Side-chain changes in a minibinder against ribosomal protein bL21

The starting binder, a helical protein of 86 residues, covers a surface formed mainly by β-strands and their adjoining loops, with hydrophobic side chains bordered by polar and charged ones. The target is large ribosomal subunit protein bL21 from Planctomycetota, possibly a single domain of it. All structures and binding effects described here are computed, and none has been measured.

Target sequence: MYAIICDGGRQYKVTEGLLVDIDYRETAETGDSIEFDRVLAIGADTGLKLGHPNVSGAKVTAEVVGLEQGKKVFIQKFSRRKNYDARTGHRQKYTRIVIKSINA

Starting binder sequence: PSLEEIMYKAAKIAKKEGLSPNKFADVVIDVIMEVAAEEAEEEAEDEEERYELEYNYFMYYFYQFRELIESGEFEELARKLLAEVQ

Predicted complex (target, then binder):
């Protein structure tokens, strides 16, 4: 069973126990509980539920694991280049969470 | 790209990976998410715009996908595309 959640304009495909890096939340601390009520879809063996735009009554709960930094080669792909060759290798902050439950 | 082009790409992935037809809708959603992110990344000039564009592109395709599913047209189009890809 998976869910498509929306957080900060981003969509994430999640399953229970998955580690996910979401956009950095300055106020989030390790051990904090986060609930996602913007659930766009639920995929289960019984079928696919699609939201209008959200699946009514669905929620996803997660626990904050910590801060993560990741590498992305986005400068080459996103480039609105203005002679910024020295801006390669920019690391972005993320809040790492673990998915605790998907309630459909 | 159009939703049909997204579904064609999904059909190629599903066939290459040997996925059953009942997994096809899941692959379509995966491709929608990928395309929305890619289009937003190419177009946006800053991070705030990227978030807005990604959501708008995702919802643009998601709404069309949902309409196909709920109208009952999805399965017929899916069978056609899966057959055309081989």
């Amino acid at each position: 069973m998976y869910a498509i959640i929306c957080d900060g304009g981003r969509q994430y495909k999640v399953t229970e126990g998955l580690l996910v890096d979401i956009d950095y939340r300055e106020t989030a601390e390790t051990g904090d509980s986060i609930e996602f009520d913007r659930v766009l879809a639920i995929g289960a063996d019984t079928g696919l539920k699609l939201g209008h735009p959200n699946v009514s009554g669905a929620k996803v709960t997660a626990e904050v694991v910590g801060l993560e930094q990741g590498k992305k080669v986005f400068i080459q792909k996103f480039s609105r280049r203005k002679n910024y060759d020295a801006r390669t290798g920019h690391r972005q902050k993320y809040t790492r969470i673990v998915i605790k439950s998907i309630n459909a | 790209p159009s939703l049909e082009e997204i579904m064609y790409k999904a059909a190629k992935i599903a066939k290459k990976e040997g996925l059953s037809p009942n997994k096809f809708a899941d692959v379509v959603i995966d491709v929608i998410m990928e395309v929305a992110a890619e289009e937003a990344e190419e177009e946006a000039e800053d991070e705030e715009e990227r978030y807005e564009l990604e959501y708008n592109y995702f919802m643009y395709y998601f709404y069309q996908f949902r309409e196909l599913i709920e109208s009952g047209e999805f399965e017929e189009l899916a069978r056609k595309l899966l057959a055309e890809v081989q």

Each design is made from, and compared with, the best one so far, called the incumbent. Changes always refer to the binder, and target residues are identified as such.

R50Q, in the third helix, leaves the modelled interaction about the same. Binder Arg50 sits near the like-charged target Arg10, whereas glutamine makes no steady contact, and binder Tyr51 gains a hydrogen bond to that arginine. Removing the apparent repulsion is not enough, and the starting design remains the incumbent.

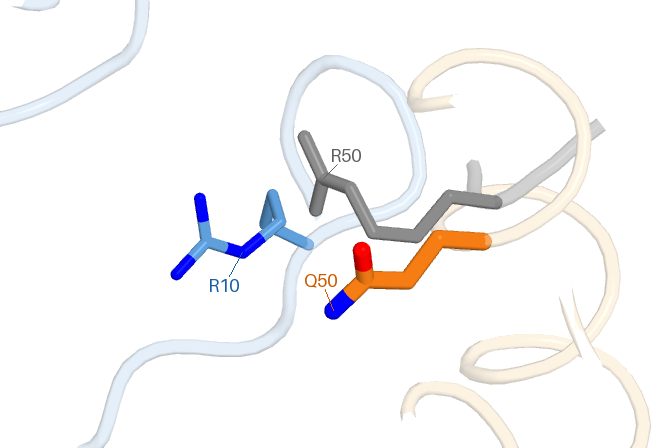
R50Q beside target Arg10, with the old side chain gray, the new one orange and target residues blue. In every panel, a dashed line is a polar contact in that particular model; the discussion ignores those that don't recur across predictions.

With E42F, in the second helix, the modelled interaction is essentially unchanged. The glutamate only grazes target Arg80, and the phenylalanine finds no lasting partner. The change is set aside.

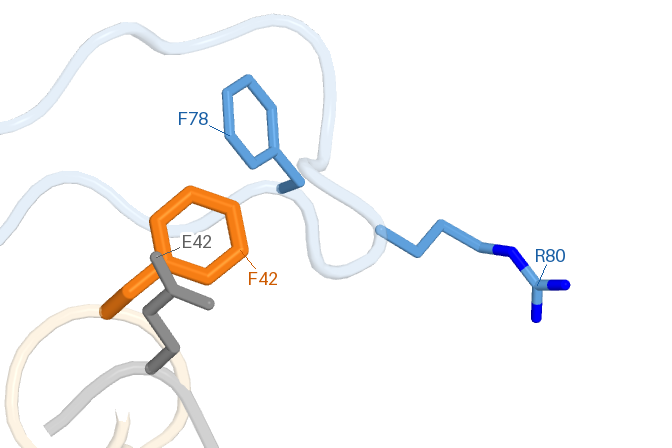
E42F with target Phe78 and Arg80.

I29L makes the modelled interaction stronger. Both side chains pack from the second helix against target Ile4 and Leu48, so the list of partners does not explain the gain. Leucine branches farther from the backbone and generally suits helices better, which may improve the fit to this hydrophobic patch. This design becomes the incumbent.

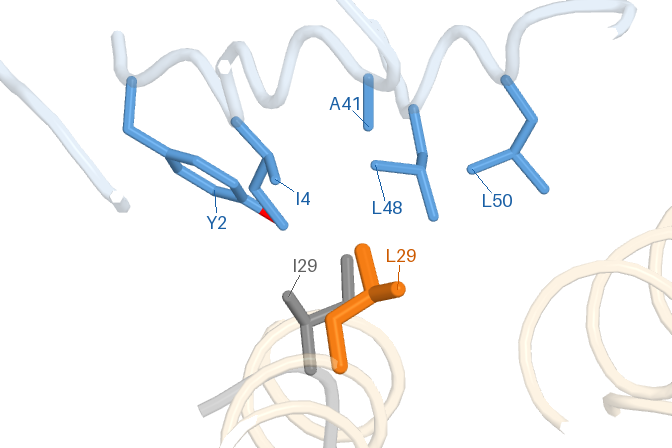
I29L among target Tyr2, Ile4, Ala41, Leu48 and Leu50.

A25Q+D26N has little effect on the modelled interaction. In the second helix, Gln25 packs on target Leu48, which alanine hardly reaches, while Asn26 retains the aspartate's hydrogen bond and packing with target Tyr2. Binder Lys23 loses its salt bridge to target Asp45, possibly offsetting the added packing. Neither change is kept.

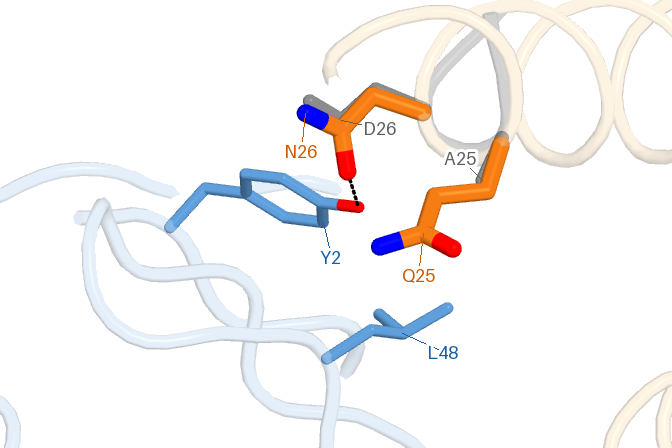
A25Q+D26N with target Tyr2 and Leu48.

After Y55N, the modelled interaction holds level. The tyrosine, in the third helix, lies against target Cys6 and Gly9. Asparagine keeps the glycine contact and exchanges the other for a hydrogen bond to target Gln11, apparently an even trade, so the incumbent stands.

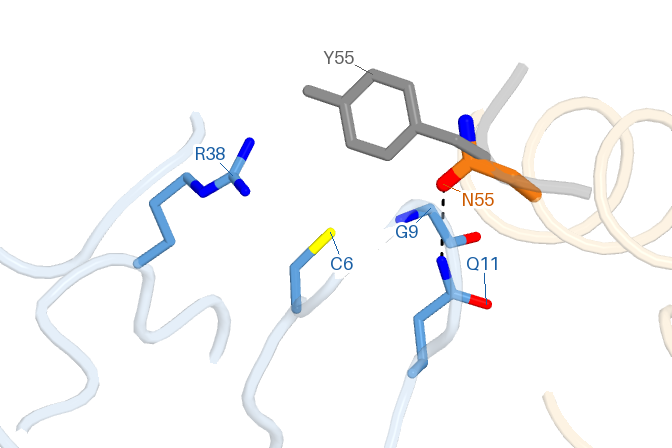
Y55N with target Cys6, Gly9, Gln11 and Arg38.

I69M likewise brings no appreciable difference in the modelled interaction. Either hydrophobic side chain covers target Leu50 from the third helix, and binder Phe62 picks up packing on target Gly51 without evident benefit. Isoleucine is retained.

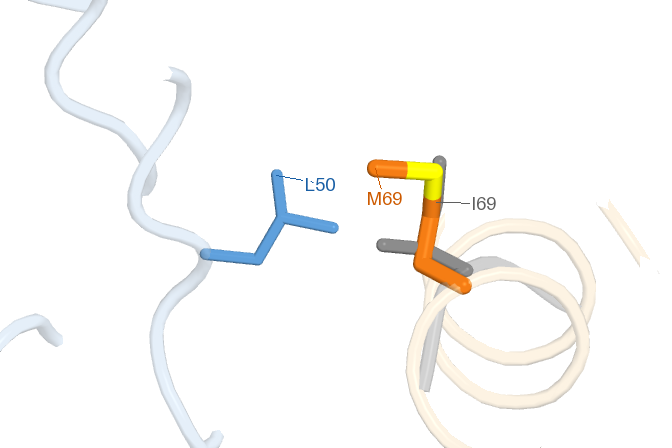
I69M against target Leu50.

D26V+E41D makes the modelled interaction weaker. Valine still packs on target Tyr2 but cannot supply the hydrogen bond, and the shorter Asp41, also in the second helix, gives up faint contacts with target Phe74 and Lys77. The binder shifts, separating its Lys23 from target Asp45 and its Leu29 from target Leu48. Because Asn26 keeps the hydrogen bond and is tolerated, losing that bond is a plausible cause, although the changes are not tested separately. Both are discarded.

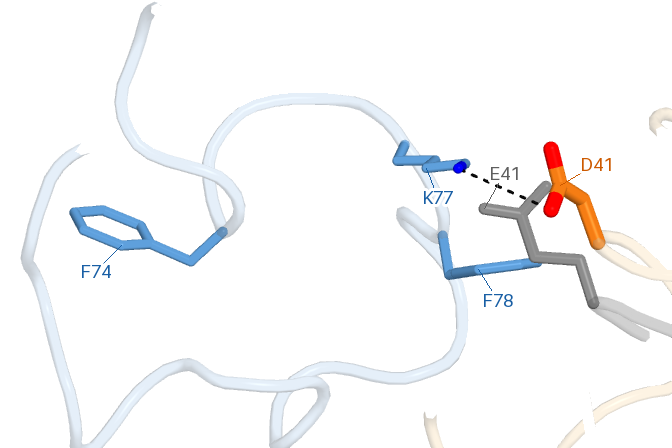
E41D with target Phe74, Lys77 and Phe78.

Under F62R, the modelled interaction stays much as it is. The phenylalanine, in the third helix, packs on target Leu40 and Leu50. Arginine still lies against Leu50 and hydrogen-bonds to the target backbone at Leu40, Gly51 and Pro53. Nearby contacts rearrange, with binder Leu29 reaching target Leu50 as binder Ile69 leaves it. The long side chain seems to substitute polar contacts for some hydrophobic ones, and it is not adopted.

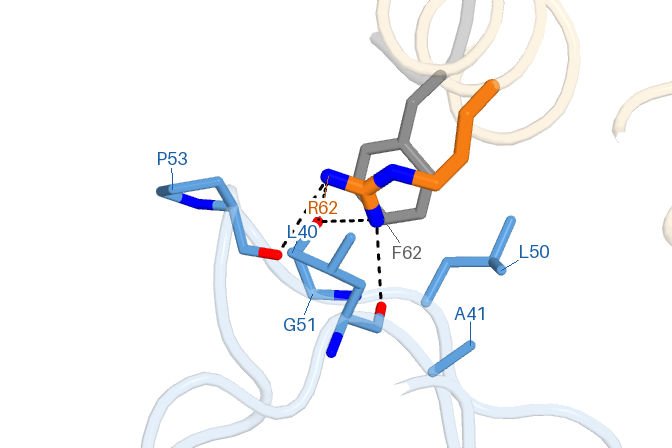
F62R with target Leu40, Ala41, Leu50, Gly51 and Pro53.

For F58E+F62E, the modelled interaction is far weaker. In the incumbent, these third-helix rings cover target Gln11, Leu40 and Leu50, but with glutamates the binder cannot be placed reliably at all. Burying carboxylates against leucines is probably costly, and unlike arginine, glutamate cannot donate hydrogen bonds to backbone carbonyls. The share of each change is unknown, and both phenylalanines stay.

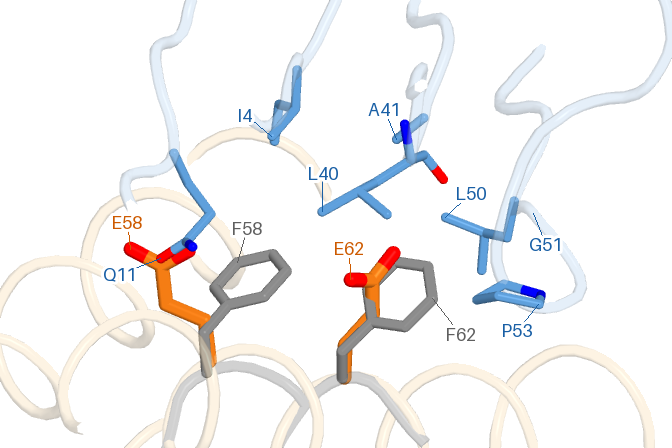
F58E+F62E laid onto the incumbent's pose, with target Ile4, Gln11, Leu40 and Leu50.

Y51K yields a stronger modelled interaction. The tyrosine, in the third helix, packs on target Arg10 and Asp23 and hydrogen-bonds to the latter. Lysine forms a salt bridge with that aspartate, and charge pairing probably suits this polar spot better than a ring does. Lys51 is carried forward.

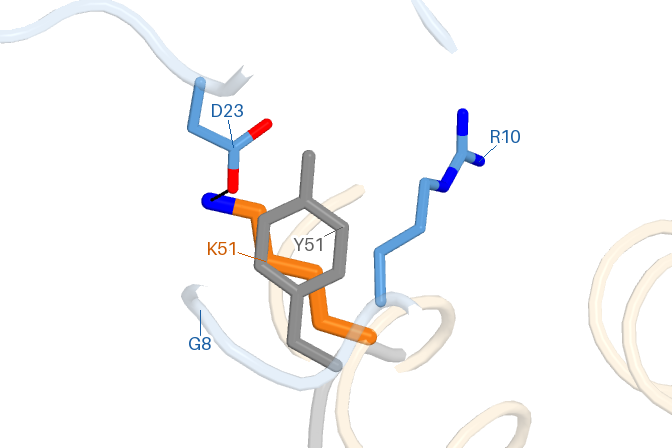
Y51K with target Gly8, Arg10 and Asp23.

E48G neither strengthens nor weakens the modelled interaction appreciably. This third-helix position has no steady contact with the target as either residue, and the incumbent keeps its glutamate.

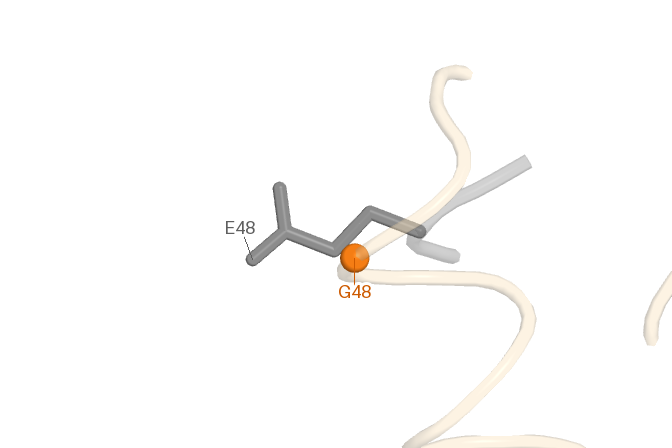
E48G, with no target residue close enough to be drawn.

With F24V+R50Y, the modelled interaction gets stronger. Position 24, in the second helix, makes no steady target contact before or after. Tyr50 replaces the charge near target Arg10 with a ring that packs on target Phe74, Ile75 and Phe78, and the backbone of binder Ala44 gains a hydrogen bond to target Lys77. Since glutamine at position 50 brings no benefit, the new packing is the likelier explanation, though Val24 may contribute indirectly. Both changes enter the incumbent.

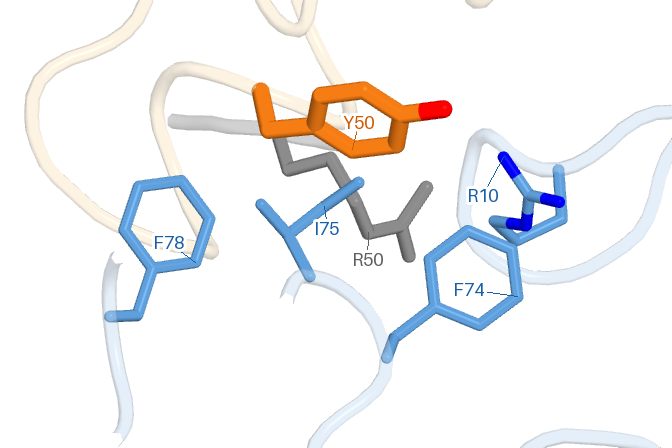
R50Y with target Arg10, Phe74, Ile75 and Phe78.

M33R+E47F strengthens the modelled interaction. In the second helix, methionine packs on target Ile4, Gln11, Tyr12 and Lys13, whereas arginine keeps the glutamine and lysine contacts and adds a hydrogen bond to Gln11. In the third helix, Glu47 rests on target Phe78, while phenylalanine also reaches target Val73, Phe74 and Gln92. Binder Tyr55 and Phe58 broaden their packing as well, although binder Asp30 no longer packs on target Lys13. Either the hydrogen bond or the better hydrophobic match could be responsible, and the pair is carried forward.

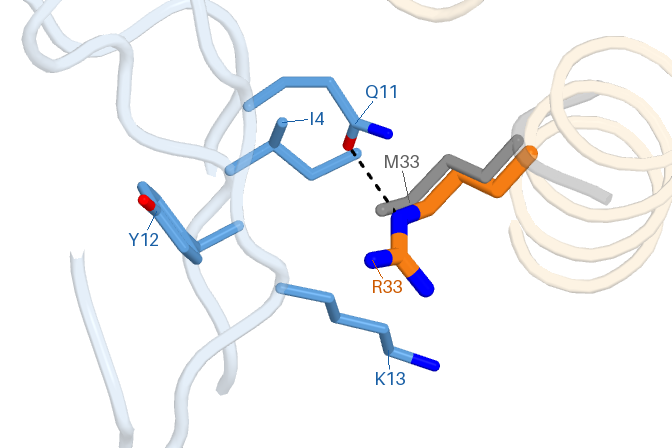
M33R with target Ile4, Gln11, Tyr12 and Lys13.

E48Q leaves the modelled interaction where it is. The glutamate now brushes target Gln92, and glutamine has no steady partner. A backbone hydrogen bond from binder Glu45 to target Arg81 and the packing of binder Glu70 on target His52 disappear at no evident cost. The incumbent is unchanged.

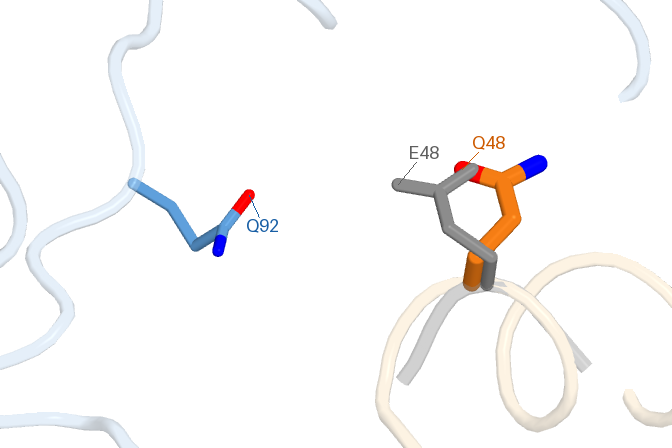
E48Q near target Gln92.

The modelled interaction is also about the same with E42Q+F62W. Glu42 by now makes a backbone hydrogen bond to target Lys77, which fades to a marginal contact with glutamine. Tryptophan preserves the packing on target Leu40 and Leu50 and extends it to Gly51 and Pro53, while binder Glu54 loses a salt bridge to target Arg10. The larger ring appears to fit, but the pair is not kept.

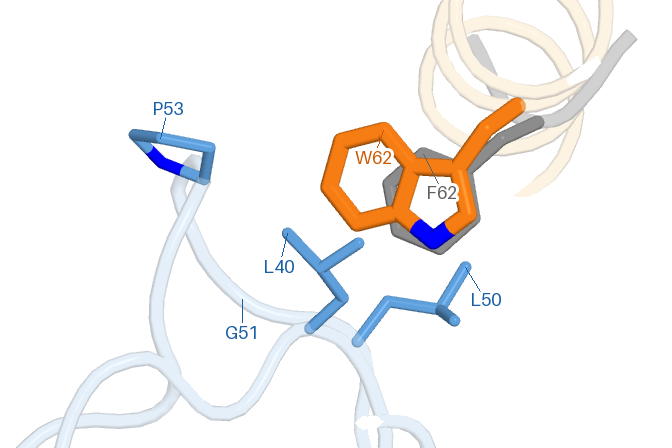
F62W with target Leu40, Leu50, Gly51 and Pro53.

E45G+D46G makes little difference to the modelled interaction. In the loop joining the second and third helices, Glu45 bonds through its backbone to target Arg81, and Asp46 skims target Phe78 and Arg81. The glycines leave only glancing contacts, and binder Glu41 stops packing on target Ile75. These acidic side chains seem dispensable, but removing them offers no advantage and they remain.

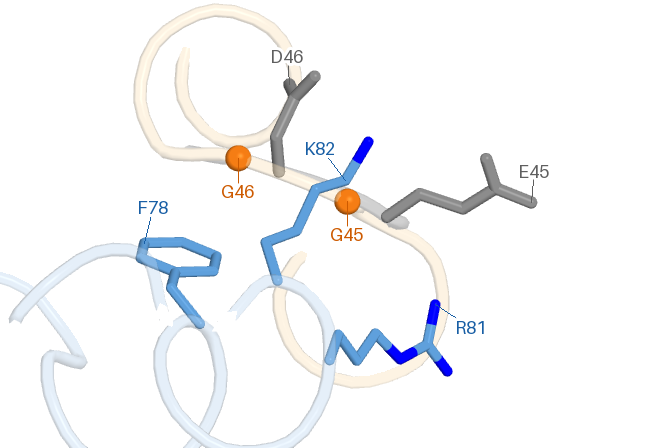
E45G+D46G with target Phe78, Arg81 and Lys82.

E42R+F47L gives a modelled interaction on a par with the incumbent's. Arg42 loses the backbone hydrogen bond to target Lys77. Leu47 retains target Phe78 and Gln92 but no longer reaches Val73 or Phe74, suggesting that a smaller hydrophobic residue can serve here. Neither change is adopted.

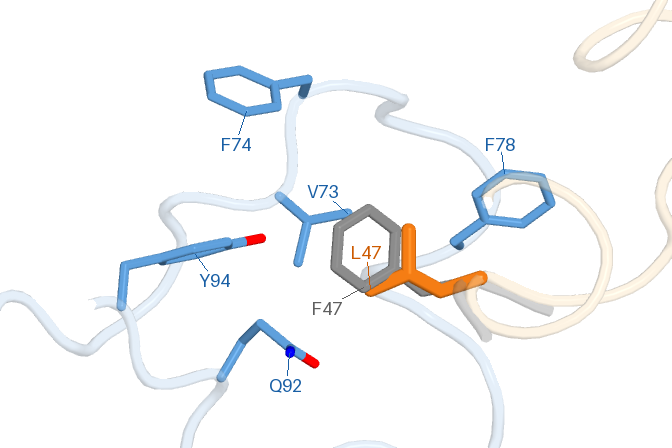
F47L with target Val73, Phe74, Phe78, Gln92 and Tyr94.

With Y63D+R66G, both in the third helix, the modelled interaction scarcely moves. Aspartate gives up a faint contact with target Pro53, and glycine forfeits the arginine's packing on target Leu50 and His52 and its hydrogen bond to the Gly51 backbone. Binder Met59 and Ile69 also lose packing, but binder Ala25, Leu29 and Phe62 gain some on target Leu48, Leu50 and Gly51, respectively, which may compensate. The incumbent stands.

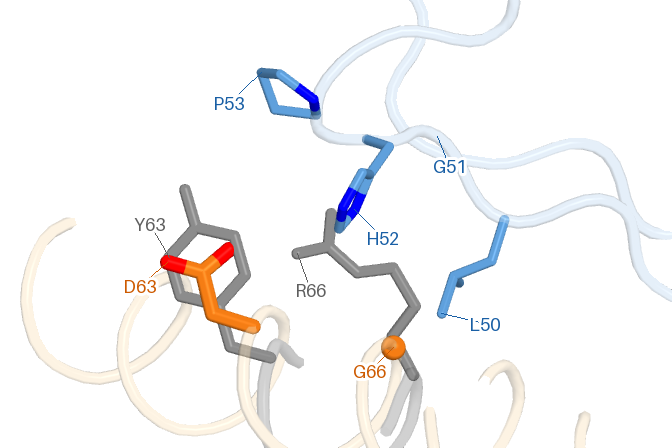
Y63D+R66G with target Leu50, Gly51, His52 and Pro53.

D26Y+R66N makes the modelled interaction much weaker. Tyr26 packs on target Tyr2, Gly43, Gly47 and Leu48 and hydrogen-bonds to the nearby target backbone, but the aspartate's bond to Tyr2 is gone, as is the salt bridge between binder Lys23 and target Asp45. Asn66 preserves the arginine's contacts. Given that even glycine is tolerated at position 66, suspicion falls on the bulky tyrosine, although it is not tested alone and the contacts do not explain so large a loss. Both changes are rejected.

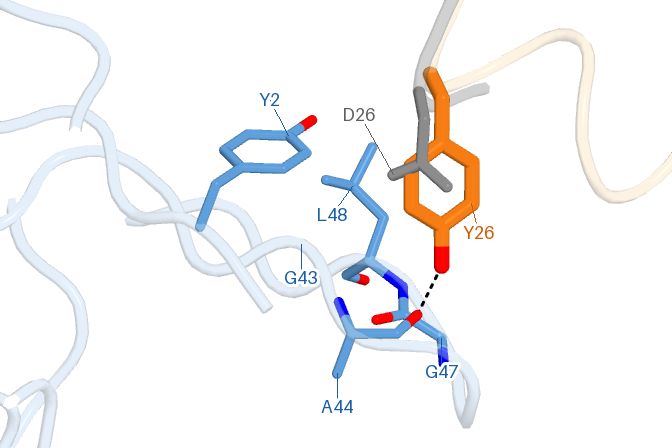
D26Y with target Tyr2, Gly43, Ala44, Gly47 and Leu48.

The best design overall carries F24V+I29L+M33R+E47F+R50Y+Y51K. Its modelled interaction is far stronger than that of the starting binder, and its interface is predicted with confidence.

Final binder sequence: PSLEEIMYKAAKIAKKEGLSPNKVADVVLDVIREVAAEEAEEEAEDFEEYKELEYNYFMYYFYQFRELIESGEFEELARKLLAEVQ

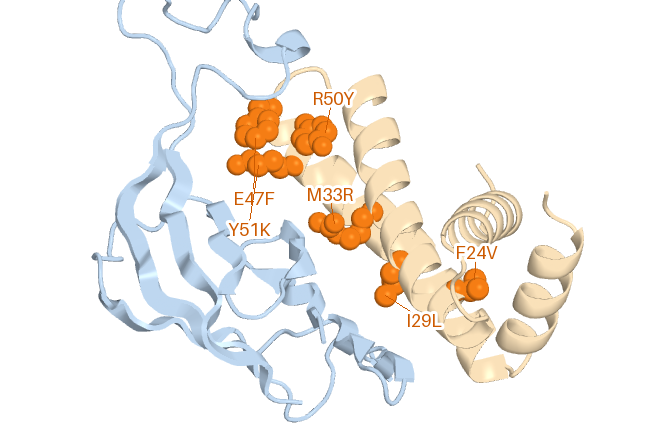
The final complex, with the target pale blue, the binder pale orange and side chains that differ from the start as orange spheres.

For this target, the predictions favor a hydrophobic centre in which binder Leu29, Phe58 and Phe62, flanked by Met59, Phe65 and Ile69, cover target Ile4, Leu40, Leu48 and Leu50. Leucine is preferred to isoleucine at position 29, and position 62 also accepts tryptophan or arginine. A further patch, around target Phe74, Ile75 and Phe78, appears to suit an aromatic residue at binder position 50 and phenylalanine or leucine at 47, though both positions improve only alongside other changes.

At the polar margins, the predictions favor binder Lys51 opposite target Asp23 and a small hydrogen-bonding residue, aspartate or asparagine, at position 26 opposite target Tyr2. Binder Arg33, bonded to target Gln11, is compatible with the best predicted binding. Positions 42, 45, 46, 48, 63 and 66 tolerate the substitutions seen in designs that hold level, without evident gain. The changes to avoid are paired glutamates at 58 and 62 and, less certainly, valine or tyrosine at 26.